# A nanobody against a sulfur carrier protein/thiazole synthase

A helical tyrosine, with a phenylalanine and several charged residues nearby, marks this site on the bifunctional sulfur carrier protein/thiazole synthase of Salinivirga cyanobacteriivorans. The binder is a 113-residue nanobody, numbered sequentially along its chain. All complexes here are computer models, and all binding outcomes are predictions drawn from them.

Target sequence: MIVNIKNITIFAEGKIKGANLKKTRRFTMKLQINHKEEQFEQNELTLYKLLEIKDLTFKRLLIRVNGKVINENEIGDTKLKDGDQLDIVRIISGG

Starting nanobody: EVQLVESGGGVVQPGGSLRLSCVASRITVSTNFMAWYRQTPGNQRDWLATISTKGILMYADSVKGRFTVSRDNAKNTVYLQMNSLRPEDTALYYCRDLEGNYWGQGTLVTVSS

In silico complex, binder last:
């Protein structure tokens, strides 16, 4: 489950302890996944981590990132950035 | 510094089996995606298998059914069990921490009669 947090006042840059600061959760990434926007709290998000979050780890998938097909050999080297567009589709193939 | 130390390589006849070990230090194998790769001379490293933080296993088609990745969290070790070995499995085998992008130095497997 990806938690979206909006309308929370952004508190000052840097960490100020003991001050009466409004705390906010900041989503650091937005991704378009299968034509839906999803927001993530992670500052760094690998493709493997995304698949784990979505419970798709190690399923037989067609994965595109910004239109480029990502082969199984490339998943370990694929890092996601804010604004990336992903298509993630299960592949059902006959023997 | 993070270290990954592979072991268990050696010379084996076709049809034989080997178990490779990857002992990690300064990372915890259960909290990271861990993977096995292999490399033949003149070629890029080929991905073979990955174990997720949840213990879910993924294999390249070329080794599915013959190789099994596993881990022992108490020993901070990842394993690659290789069965039904073929001459084309001859390669330098590497363990990789995918989160920190750390590689071991590799262990050599030679499949030859």

Initially, the target's tyrosine, Tyr48, meets binder Phe33, Thr50, Met58 and Leu98. The nanobody's CDR2 loop also reaches target Glu52, Thr57 and Phe58, while framework Trp47 lies against target Glu72 and Asn73. Every replacement is made in the binder, on the best design so far.

## Design 1: S52E

With S52E in CDR2, the nanobody is expected to be a weaker binder than the start. Binder Ser52 only grazes target Glu52 and Thr57, and the variant cannot be placed reliably. A longer, negative side chain may be repelled by the target's glutamate.

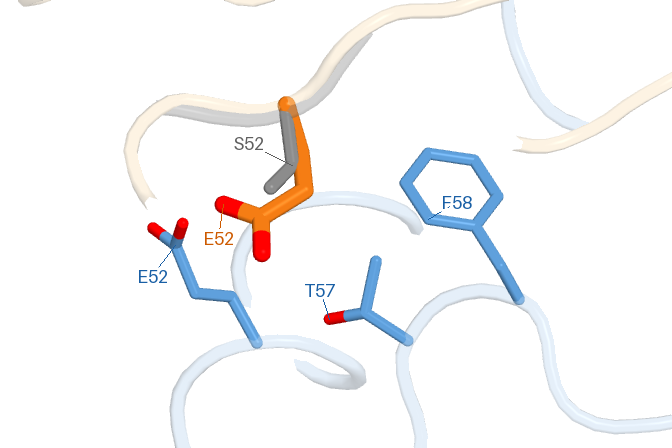
S52E is overlaid on the earlier pose near target Glu52, Thr57 and Phe58, with the old side chain gray, the new one orange and target residues blue. Dashes in these pictures mark polar contacts in a single prediction; the description keeps to bonds found in a majority of the models.

## Design 2: K54L

K54L, also in CDR2, gives an expected weaker binder. Lys54 rests against target Glu52, whereas the leucine variant has no dependable pose. Losing a positive charge beside an acidic surface is a plausible cost.

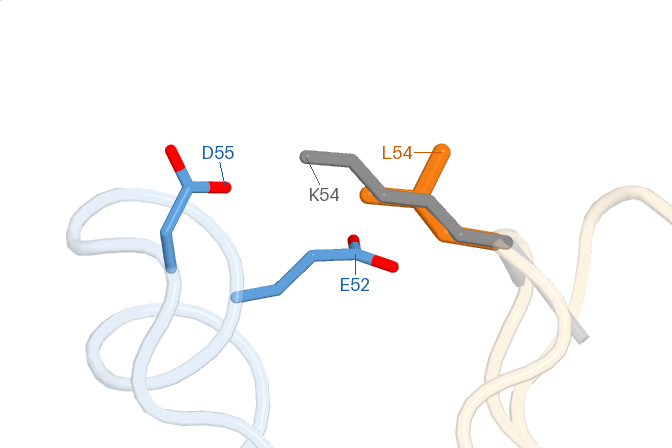
K54L is overlaid on the earlier pose beside target Glu52 and Asp55.

## Design 3: I56V and L98W

Pairing I56V in CDR2 with L98W in CDR3 is expected to weaken binding. Ile56 contacts target Thr57 and Phe58, and Leu98 contacts target Tyr48 and Gly76. Valine may leave a gap or tryptophan may crowd its neighbors, but the variant's uncertain placement cannot tell us which.

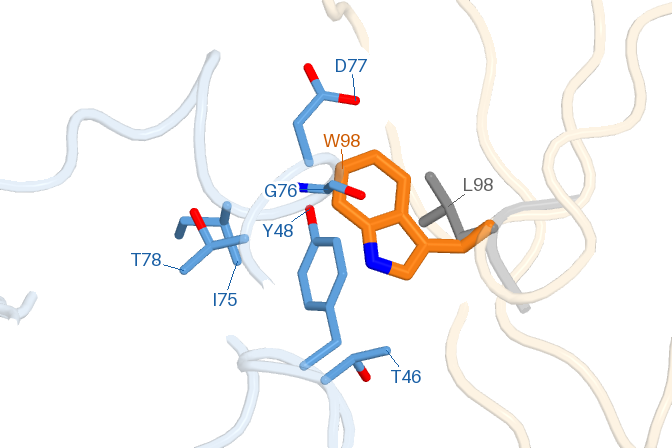
L98W is overlaid on the earlier pose near target Tyr48, Ile75, Gly76 and Asp77.

## Design 4: I56K

The I56K variant is expected to be a much stronger binder, and becomes the best design so far. Lysine gives up isoleucine's contact with target Thr57, keeps the one with Phe58 and adds a salt bridge to target Asp55. Its hydrocarbon stem and charged tip probably suit this mixed surface.

The gain comes despite nearby target Lys59 and the loss of both binder Thr53's backbone hydrogen bond and Lys54's contact with target Glu52.

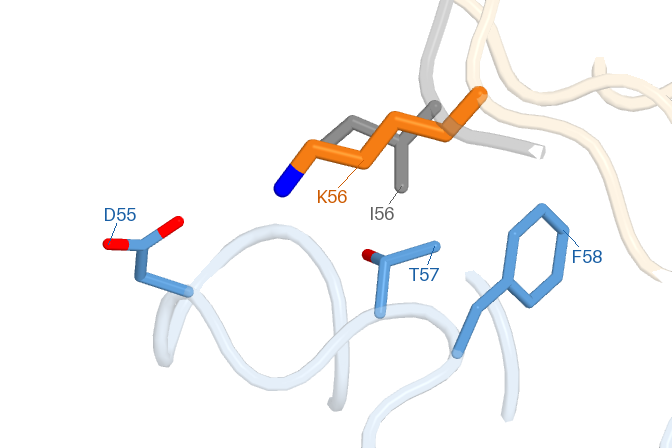
I56K is shown with target Asp55, Thr57 and Phe58.

## Design 5: T50L and Y59R

A much weaker binder is expected from T50L and Y59R together in CDR2. Thr50 hydrogen-bonds to target Tyr48 and touches Phe58, while Tyr59 only brushes target Glu72. The new pose is unreliable. Leucine's lack of a hydroxyl is a likely problem, though arginine may contribute.

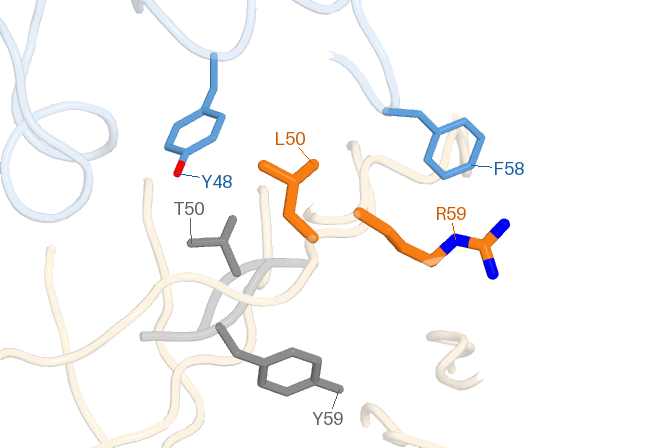
The T50L and Y59R variant is shown with target Tyr48 and Phe58.

## Design 6: K56Y and M58V

Combining K56Y and M58V in CDR2 yields an expected weaker binder. Tyr56 still meets target Phe58 but cannot make lysine's salt bridge to Asp55. Val58 keeps methionine's partners, target Phe58 and Glu72. The missing charge may explain the decline, although valine's shorter reach could also matter.

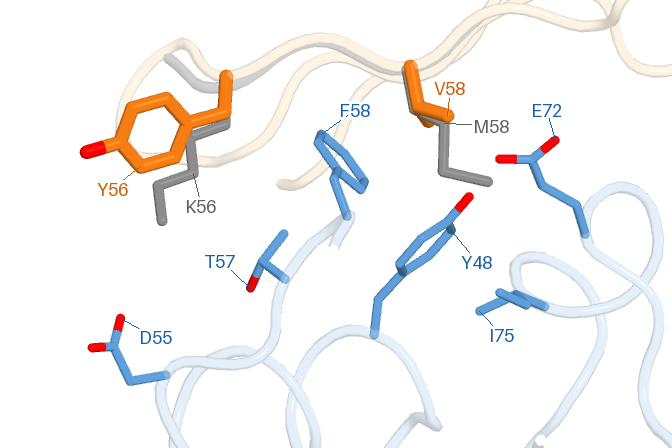
M58V and K56Y are shown near target Tyr48, Asp55, Phe58 and Glu72.

## Design 7: L57G and E99D

With L57G in CDR2 and E99D in CDR3, the nanobody is expected to be a stronger binder, so both replacements join I56K. Binder position 57 only skims target Phe58 before and after. Glu99 hydrogen-bonds to target Thr46 and, through a backbone contact, Lys79; the shorter Asp99 instead forms a salt bridge with target Lys49. Binder Thr31 gains a backbone hydrogen bond to Lys49 too.

Engaging that lysine is an attractive explanation, but glycine's flexibility may also help.

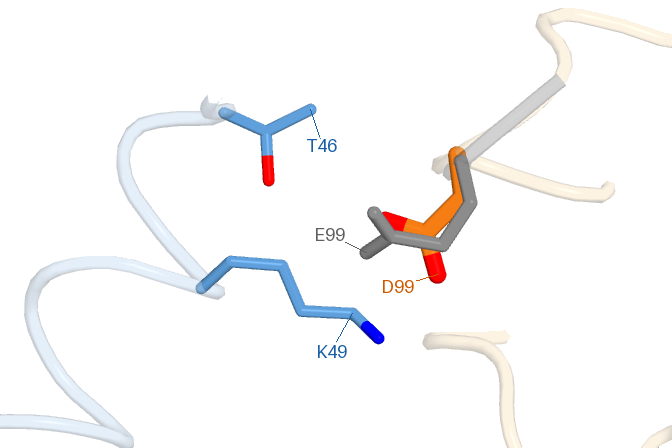
E99D is shown with target Thr46 and Lys49.

## Design 8: I51G and R96G

I51G in CDR2 plus R96G in CDR3 is expected to make a far weaker binder. Ile51 has little contact with target Phe58, while Arg96 forms a salt bridge with target Asp77. No convincing complex emerges. Glycine cannot supply that charge pair, and removing both side chains could also destabilize the nanobody.

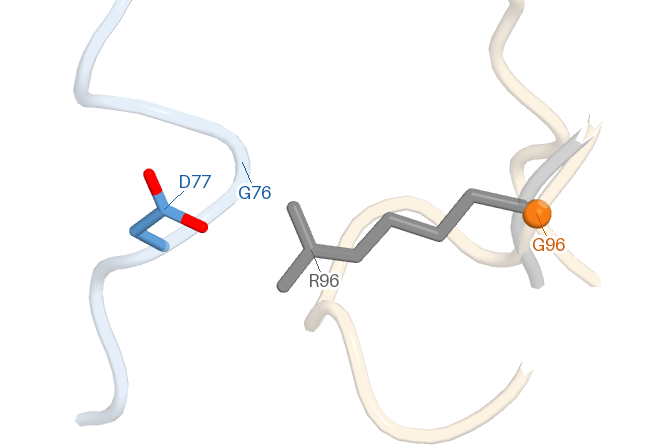
R96G is overlaid on the earlier pose near target Gly76 and Asp77.

## Design 9: T31E

In CDR1, T31E leaves an expected weaker binder. Thr31's backbone hydrogen bond to target Lys49 disappears, and glutamate finds no lasting partner. Binder Asp99 also loses its salt bridge to Lys49, and Thr50 its contact with target Phe58, suggesting a wider shift at the interface.

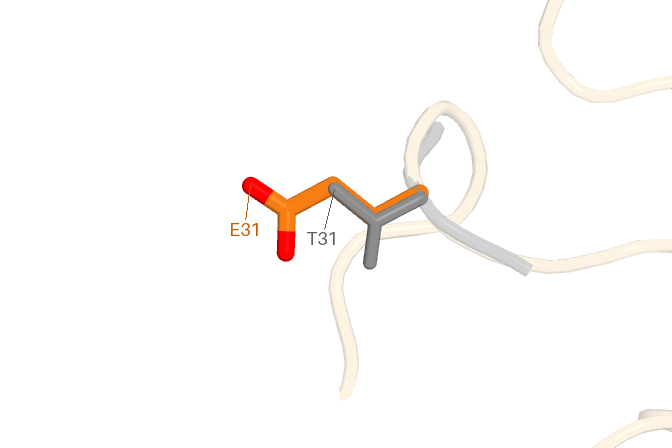
T31E is shown with no target residue close enough to draw.

## Design 10: S52T and K56N

The CDR2 pair S52T and K56N is expected to bind much more weakly. Binder position 52 moves from target Phe58 to Thr57. Asn56 touches Phe58, which by now is also Lys56's only partner.

Binder Trp47, Lys54 and Met58 gain contacts, but Thr31 loses its bond to target Lys49, Phe33 leaves target Thr57 and Thr50 leaves Phe58. The binder seems to settle differently, and neither replacement can be blamed alone.

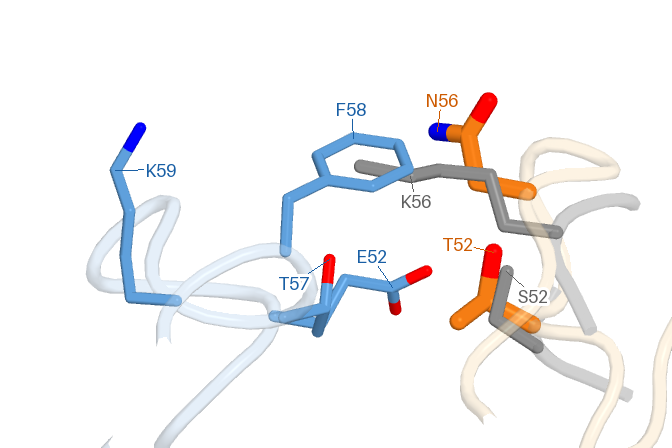
S52T and K56N are shown with target Glu52, Thr57, Phe58 and Lys59.

## Design 11: T53R

T53R in CDR2 produces what is expected to be a far weaker binder. Thr53 sits against target Glu52 and hydrogen-bonds to it; with arginine, the pose is unresolved. Although the charges are complementary, this spot probably needs a short hydrogen-bonding group.

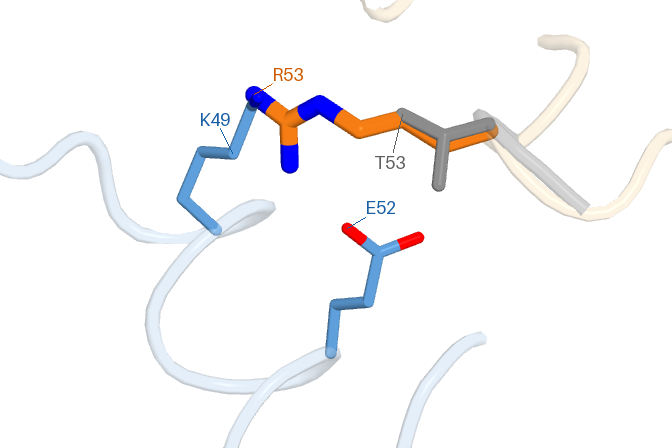
T53R is overlaid on the earlier pose beside target Lys49 and Glu52.

## Design 12: L98I

A stronger binder is expected from L98I in CDR3, and it is carried forward. Isoleucine keeps leucine's contacts with target Tyr48 and Gly76. Around it, binder Arg96 gains a hydrogen bond to the Gly76 backbone, and Asp99 one to target Thr46. Branching closer to the backbone may position the loop better for these neighbors.

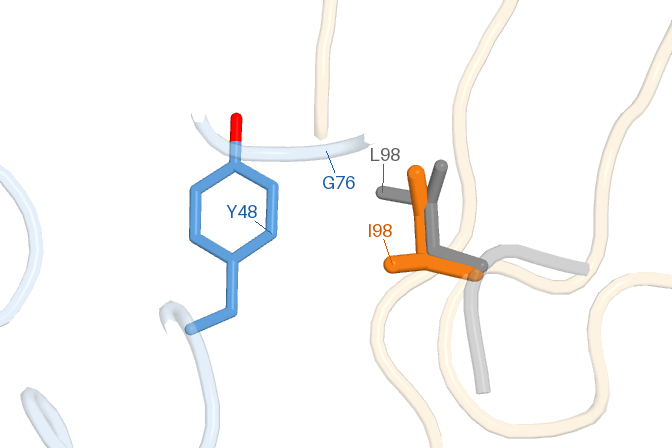
L98I is shown with target Tyr48 and Gly76.

## Design 13: T31D and T53A

Together, T31D in CDR1 and T53A in CDR2 are expected to weaken binding greatly. Asp31 loses the backbone bond to target Lys49, and Ala53, lacking a hydroxyl, loses the bond to target Glu52 and hardly reaches it. Binder Asp99 also gives up its Thr46 bond and close packing with Lys49. Both replacements plausibly contribute.

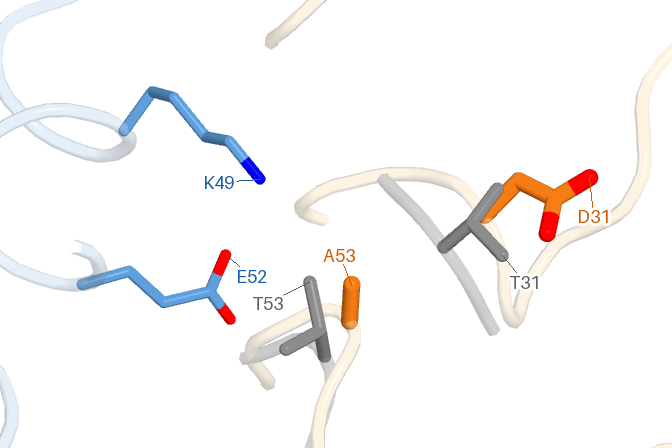
T53A and T31D are shown with target Lys49 and Glu52.

## Design 14: F33L and I98V

The variant with F33L in CDR1 and I98V in CDR3 is expected to be a much weaker binder. Phe33 spans target Tyr48, Lys49, Glu52 and Thr57, and Ile98 touches Tyr48 from another position. The model cannot dock the variant with confidence, perhaps because the smaller side chains leave the tyrosine poorly covered.

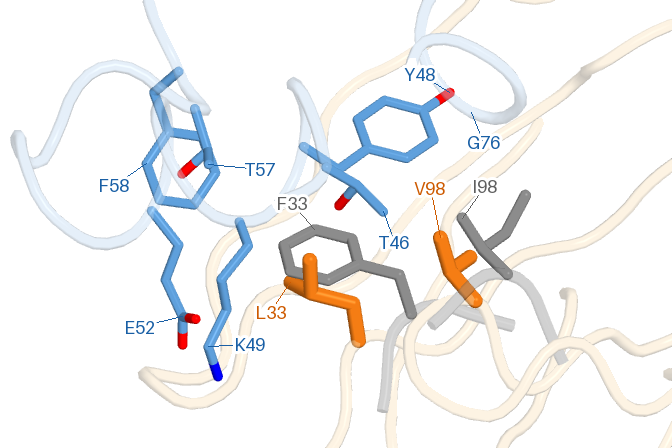
F33L and I98V are shown near target Tyr48, Lys49, Glu52 and Gly76.

## Design 15: T50I and I98V

Much weaker binding is expected when T50I in CDR2 accompanies I98V. Ile50 still touches target Tyr48 and Phe58 but cannot make threonine's hydrogen bond. Val98 keeps target Gly76 and loses Tyr48, so both replacements loosen the hold on the tyrosine. Binder Trp47 also leaves target Glu72, and relief of the repulsion between Glu72 and binder Asp61 evidently does not compensate.

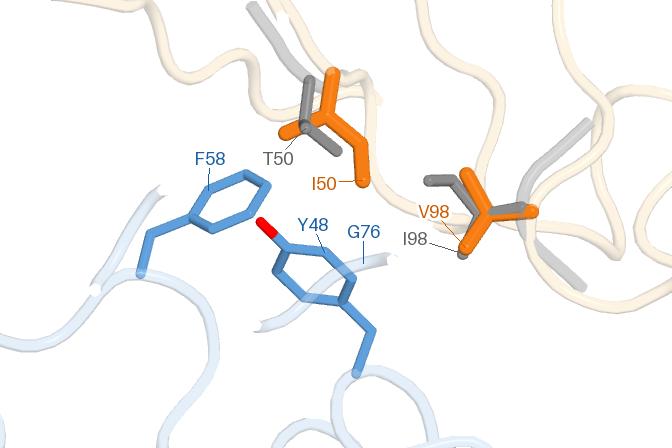
I98V and T50I are shown with target Tyr48, Phe58 and Gly76.

## Design 16: T31E

Made on the background containing Ile98, T31E is again expected to be a weaker binder. Glu31 only grazes target Lys49, without threonine's backbone bond, and binder Asp99 again loses its salt bridge. An acid here seems to disturb the arrangement around that lysine.

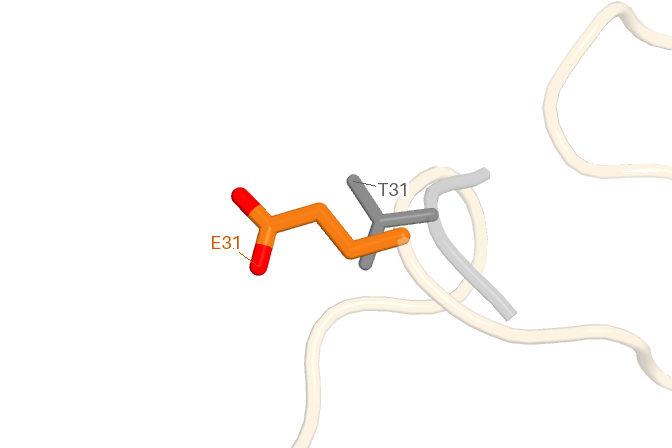
T31E appears without any target residue near enough to draw.

## Design 17: D99N

D99N in CDR3 is expected to give a far weaker binder. Asp99 hydrogen-bonds to target Thr46 and pairs with Lys49, while the asparagine variant has no trustworthy pose. Because the side chains are similar in size, the lost negative charge is the likely cause.

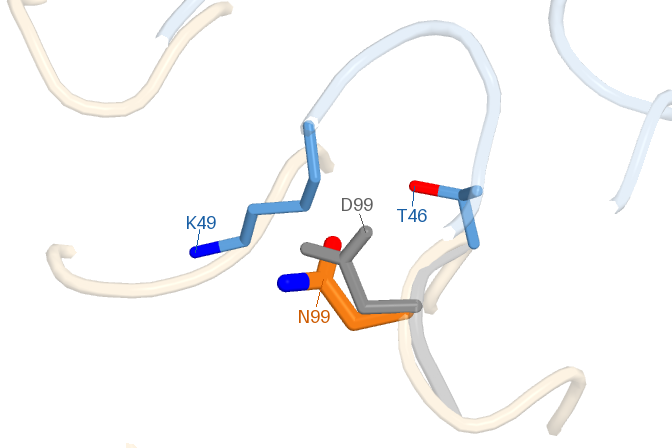
D99N is overlaid on the earlier pose near target Thr46 and Lys49.

## The design carrying I56K, L57G, L98I and E99D

Design 12 is the best overall. It is expected to be a much stronger binder than the start, with moderate confidence in its modeled interface.

Final nanobody: EVQLVESGGGVVQPGGSLRLSCVASRITVSTNFMAWYRQTPGNQRDWLATISTKGKGMYADSVKGRFTVSRDNAKNTVYLQMNSLRPEDTALYYCRDIDGNYWGQGTLVTVSS

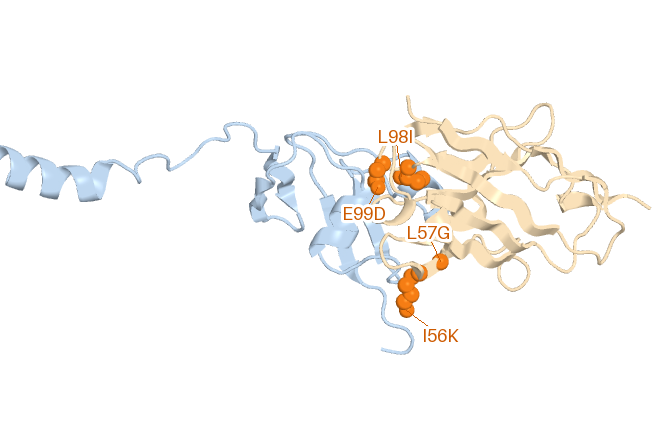
The final complex shows the target in pale blue and the binder in pale orange, with side chains that differ from the start as orange spheres.

## What this target wants from a binder

The predictions favor surrounding target Tyr48 with hydrophobic side chains and a hydroxyl: binder Phe33, Met58, Ile98 and Thr50. Isoleucine is preferred to leucine at 98; the evidence for the others comes from paired replacements.

Around this center, they favor binder Asp99 facing target Lys49 and Thr46, Arg96 facing Asp77, and a small hydrogen-bond donor, Thr53, facing Glu52. Lysine is favored at binder position 56 beside target Phe58, although its Asp55 salt bridge is absent from the final model. Gly57 is never tested apart from Asp99.

The predictions argue against acids at binder positions 31 and 52, leucine at 54, arginine at 53 and asparagine at 99. More tentatively, they discourage removing the hydroxyl at 50 or shrinking the side chains around Tyr48. Complementary charge appears to help only where the side chain also fits.